Client: Which surface of the target does this minibinder cover? The target is a bacterial protein containing a transcriptional coactivator p15 (PC4) C-terminal domain.

Target: MRFEFERSATEKLVIEDTEYKGRELVTLRIYFLADNEEWLPTKKGVTFKREQLEEVLAALTKIKNGG

Starting binder: SIIISQAEFAEGRRQFREEAAANGGLTPETIRDLKRMFARNAPGAPDAPPEPDLVDAPPSPDDGPDSDLFNFLSALALLIDILKDLLNKKKKNS

A model of the two together, with the target as the first chain:
Amino acid sequence: MRFEFERSATEKLVIEDTEYKGRELVTLRIYFLADNEEWLPTKKGVTFKREQLEEVLAALTKIKNGG
Amino acid sequence: SIIISQAEFAEGRRQFREEAAANGGLTPETIRDLKRMFARNAPGAPDAPPEPDLVDAPPSPDDGPDSDLFNFLSALALLIDILKDLLNKKKKNS
Repeated sequence: MRFEFERSATEKLVIEDTEYKGRELVTLRIYFLADNEEWLPTKKGVTFKREQLEEVLAALTKIKNGG
Repeated sequence: SIIISQAEFAEGRRQFREEAAANGGLTPETIRDLKRMFARNAPGAPDAPPEPDLVDAPPSPDDGPDSDLFNFLSALALLIDILKDLLNKKKKNS
């Protein structure tokens, strides 16, 4: 699955499933639209193992609901 | 790909901020815990996939403290039910 969150005409945040060496990963990364109309990945981002995403979502739920 | 428009993302960011504040969930401790989870996965981690050539992001008008973290949290919050459903389906199948 790939989700793109538009921030402007030249910047988007992308959340997607990836795979590396047989491992399921989730990448959260800001992309920038270059002059050649190609979207480039930026240094602003992070890649989680699938199991770590469960911890993140639990913490996020706690923040939304106040615990 | 599923695309969330600029207007929808901006509204989602406002709703997340207001909901978390109203519920008292944005505390120094909860923010610190999330920062630690993100920092453990910083670029260059030993098990991270090789990244293509990464570029510097242009300056953003949102360059307040923790702006990147907040954008990522808000995006995750918009997907939270979908992601939880996907994770639960994997648990049932294992």

Consultant: It covers the target's hydrophobic strands, a helix and a lysine-bearing loop. All structures and outcomes here come from computation, not experiment. Each trial modifies the running best, and only improvements carry forward.

Client: Can I order V55P without worrying about losing binding?

Consultant: Yes, predicted binding holds steady. This loop proline, lacking an amide hydrogen, loses the backbone hydrogen bond to target P41 but keeps that to K43, and trades L40 and T42 for F32.

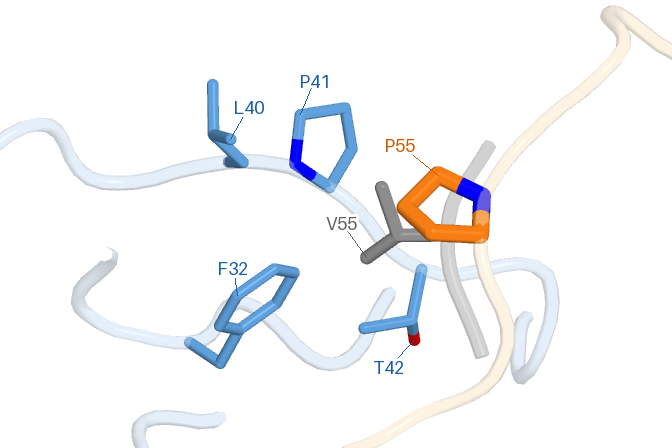
V55P (old side chain gray, new orange) with target F32, L40, P41 and T42 (blue). Dashes in these pictures mark polar contacts in a single prediction; a bond that most other predictions lack is treated as absent in the text.

Client: Is T30N likely to harm binding?

Consultant: Yes, it is predicted to be harmful. This second-helix position still touches target I63 and adds K62, but the more polar asparagine may suit isoleucine less well.

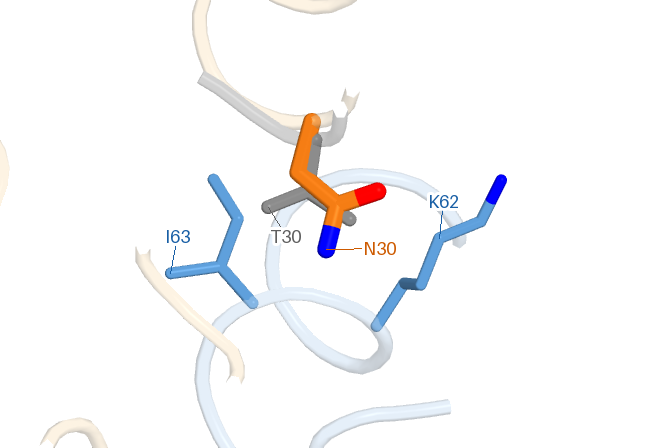
T30N with target K62 and I63.

Client: If the binder carried F9Y, would binding get stronger?

Consultant: No, modelled binding stays about the same. Either ring rests against target F5 and R7 from the first helix, so the hydroxyl apparently adds little.

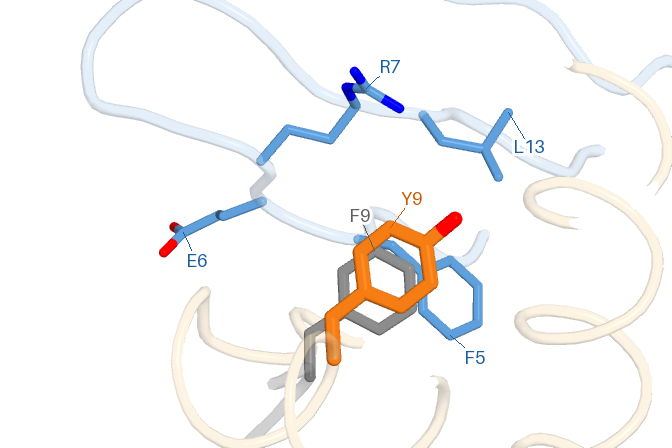
F9Y with target F5 and R7.

Client: Does R40A represent an improvement?

Consultant: No, predicted binding is neither better nor worse. The second helix loses its salt bridge to target E55, which therefore seems dispensable.

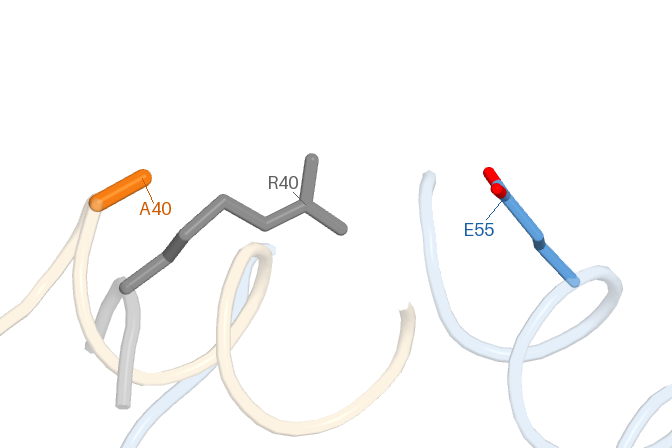
R40A with target E55.

Client: Would A45G hurt the binder's grip?

Consultant: No, it is predicted to improve it, and joins the running best. Neither loop residue steadily touches the target, but binder M37 now reaches target F48, and binder P43 target K43. Glycine's flexibility may let the loop settle better.

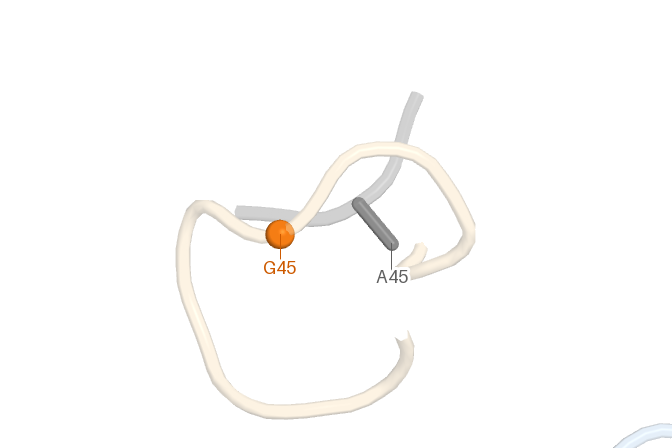
A45G, with no target residue close enough to draw.

Client: Is P43L/I82L a gain, a loss or neutral?

Consultant: A large predicted loss. Loop residue 43 leaves target K43 for L25 and K49, and bonds to the T47 backbone while binder N41 loses its bonds there. Third-helix residue 82 loses target F3. Either mutation could be responsible.

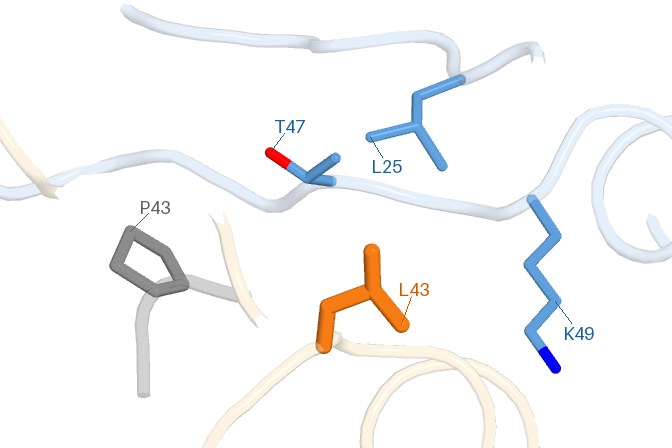
P43L with target L25, T47 and K49, the old binder overlaid on the new pose.

Client: Can I order E51Y/K90R without losing binding?

Consultant: Yes, binding is expected to hold. The loop tyrosine replaces a salt bridge to target R29 with packing against R29 and P41 and a hydrogen bond to Y31. Third-helix residue 90 switches its salt bridge from target E24 to D17. These exchanges may balance.

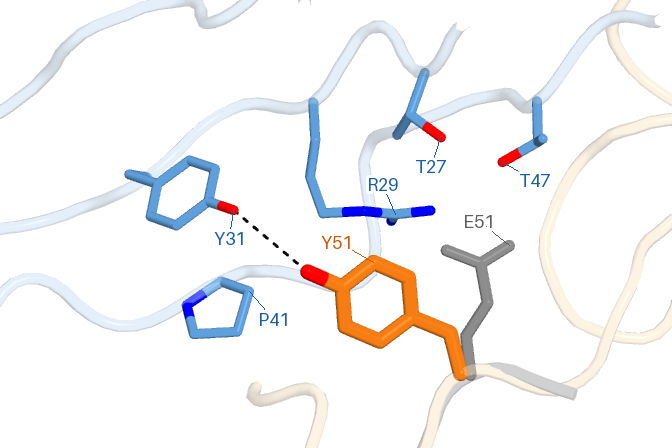
E51Y with target R29, Y31 and P41.

Client: Is M37L/D68L likely to be harmful?

Consultant: No, it is predicted to be beneficial, and both mutations join the running best. Second-helix L37 keeps target F48 and Q52 but drops E55 and V56. Third-helix L68 gives up a salt bridge to target K44, still lies against it, and adds I30. Leucine plausibly suits these hydrophobic patches, though neither mutation can be credited alone.

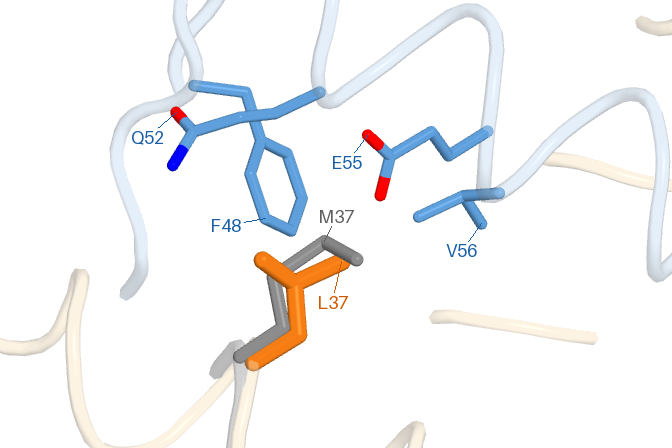
M37L with target F48, Q52, E55 and V56.

Client: If the binder carried F72R, would binding strengthen?

Consultant: No, predicted binding weakens greatly. The third-helix phenylalanine sits among target L13, L28, G45 and V46, whereas arginine only grazes L13, I30 and K44. This hydrophobic patch probably cannot accommodate a charge.

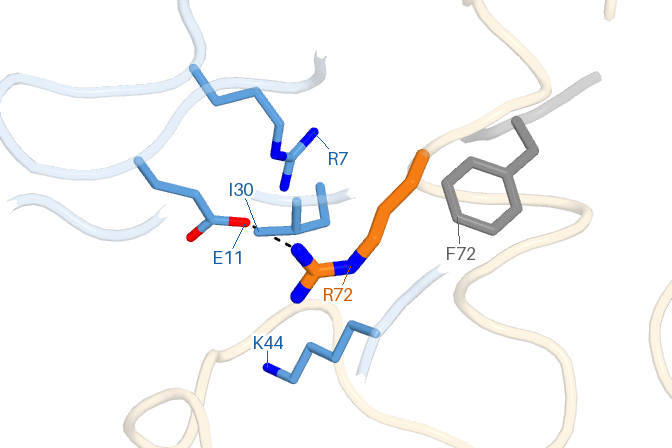
F72R with target I30 and K44, the old binder overlaid on the new pose.

Client: Is F38L an improvement?

Consultant: No, a large predicted regression. Both residues reach target V46 and F48 from the second helix, so those contacts don't explain it. Perhaps the larger ring fills the space better.

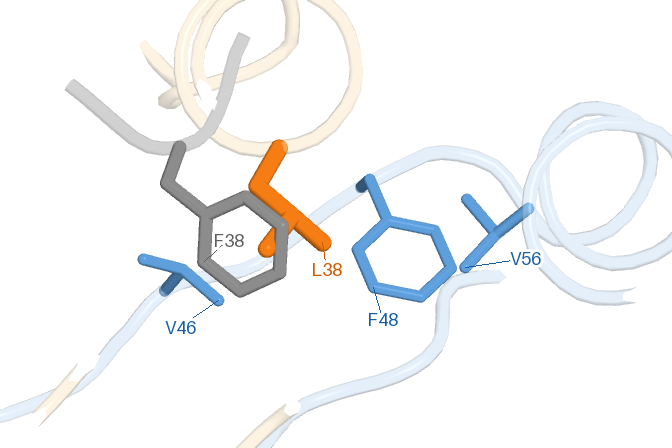
F38L with target V46, F48 and V56.

Client: Would N71D/L79M hurt the grip?

Consultant: No, modelled binding holds steady. In the third helix, D71 turns a hydrogen bond with target R7 into a salt bridge, while M79, still hydrophobic, keeps target F3 and F5.

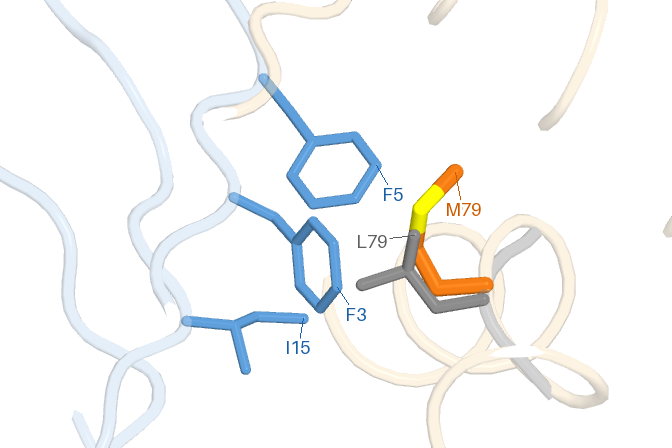
L79M with target F3, F5 and I15.

Client: Label F72R/L79M as gain, loss or neutral.

Consultant: Loss, predicted to be large. Binder R72 has no lasting target contact, and M79 shifts from target F3 and F5 to I15, L28 and L60. Arginine is the likely cause, given its effect alone.

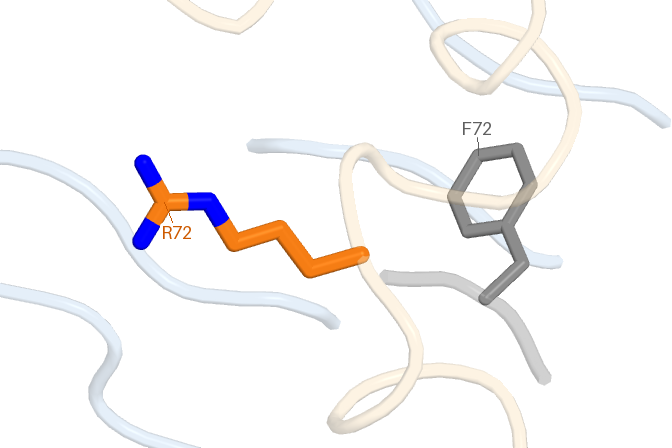
F72R, the old binder overlaid on the new pose, with no target residue close enough to draw.

Client: Can I order F72R/L78M without losing binding?

Consultant: No, predicted binding drops sharply. Third-helix M78 keeps target F5, but binder R72 loses target L28 and V46 and lies near R7, where like charges may repel. Methionine offers no rescue.

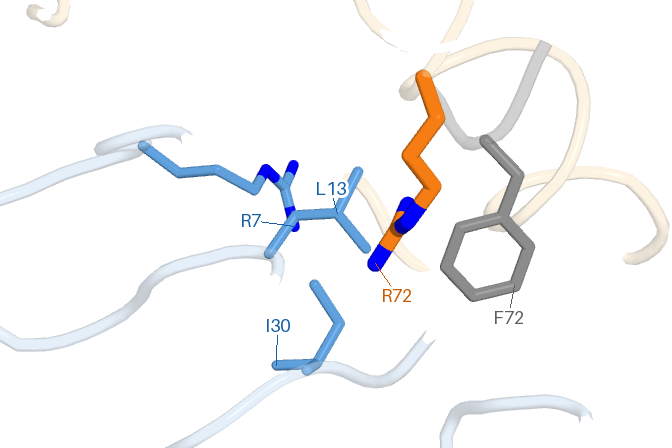
F72R with target R7, L13 and I30, the old binder overlaid on the new pose.

Client: Is K84R likely to be harmful?

Consultant: No, it is predicted to be neutral. This third-helix position loses target L57 but keeps its charge and its hydrogen bond to T61.

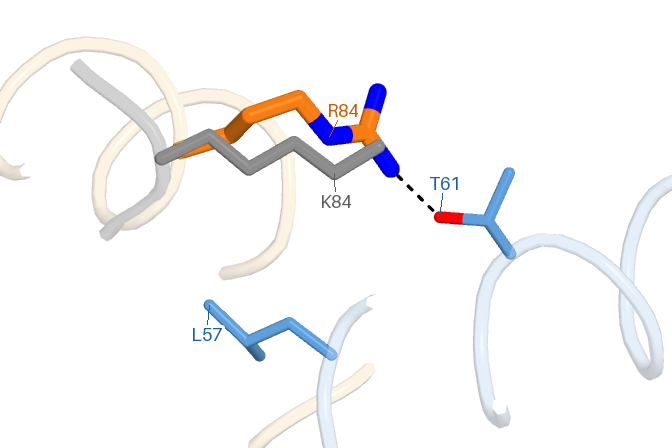
K84R with target L57 and T61.

Client: With F72L, would binding get stronger?

Consultant: No, computed binding stays about the same. Leucine loses target G45 and V46 but keeps L13 and L28, suggesting that hydrophobicity matters more here than a ring.

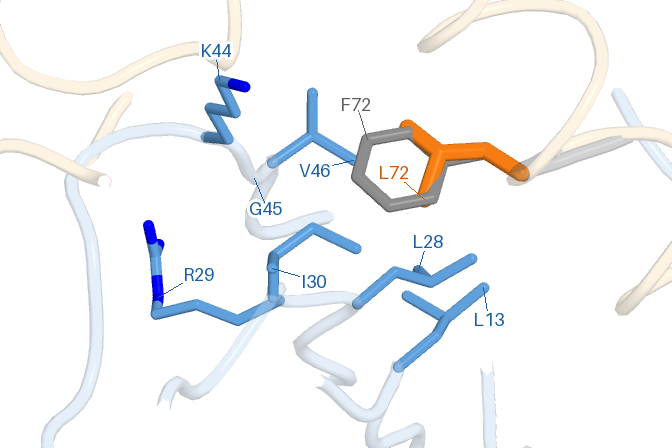
F72L with target L13, L28, G45 and V46.

Client: Does I2T improve binding?

Consultant: No, it is a predicted regression. This strand residue keeps its backbone bonds to target R2 and E4 and still touches F3, so the contacts don't explain it. Smaller, polar threonine may cover that ring less well.

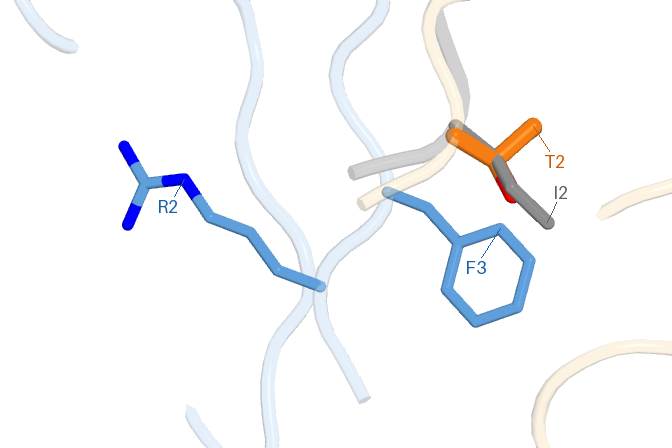
I2T with target R2 and F3.

Client: Would L54R hurt the grip?

Consultant: Yes, it is expected to weaken it. The loop leucine lies against target R29, P41, T42 and K43. Arginine keeps only the last two and brings its charge near R29, probably causing repulsion.

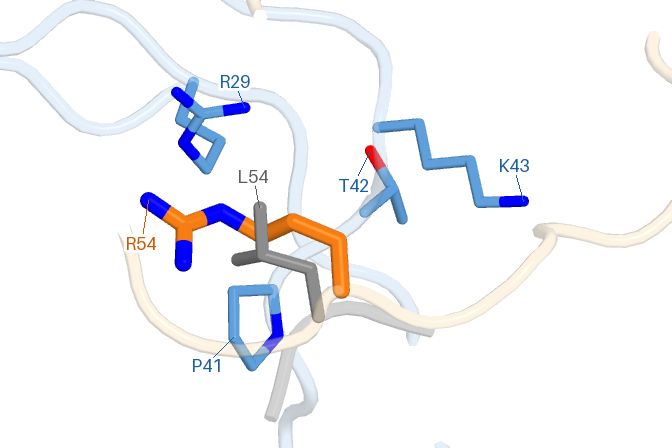
L54R with target R29, P41, T42 and K43.

Client: Which design is best overall?

Consultant: A45G/M37L/D68L, whose predicted binding is far better than the starting design's.

Final binder: SIIISQAEFAEGRRQFREEAAANGGLTPETIRDLKRLFARNAPGGPDAPPEPDLVDAPPSPDDGPDSLLFNFLSALALLIDILKDLLNKKKKNS

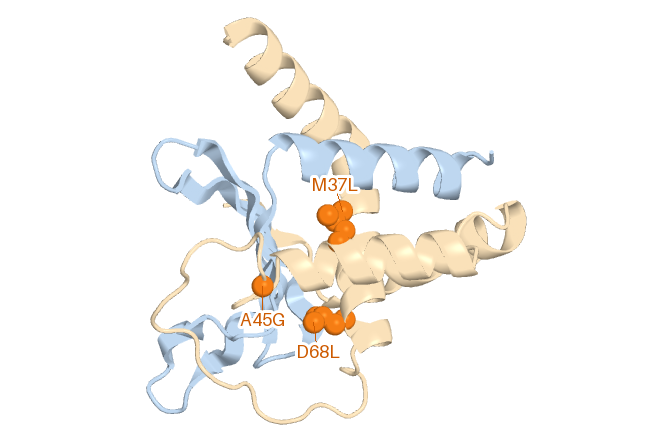
The final complex, target pale blue and binder pale orange, with changed side chains as orange spheres.

Client: What does this target want from a binder?

Consultant: The predictions favor hydrophobic side chains over the target's strands, framed by backbone hydrogen bonds. Binder I2 and I4 pair with the target's first strand, binder N41 with target T47, and the third helix lays leucines and isoleucine against the target's strands and helix.

On the binder, they favor isoleucine over threonine at 2, phenylalanine over leucine at 38, leucine at 54, and phenylalanine or leucine at 72. Glycine at 45 helps in the models, as do leucines at 37 and 68 together, while the salt bridge from 40 appears optional.

They argue against arginine at 72 or 54, asparagine at 30, and the P43L/I82L pair.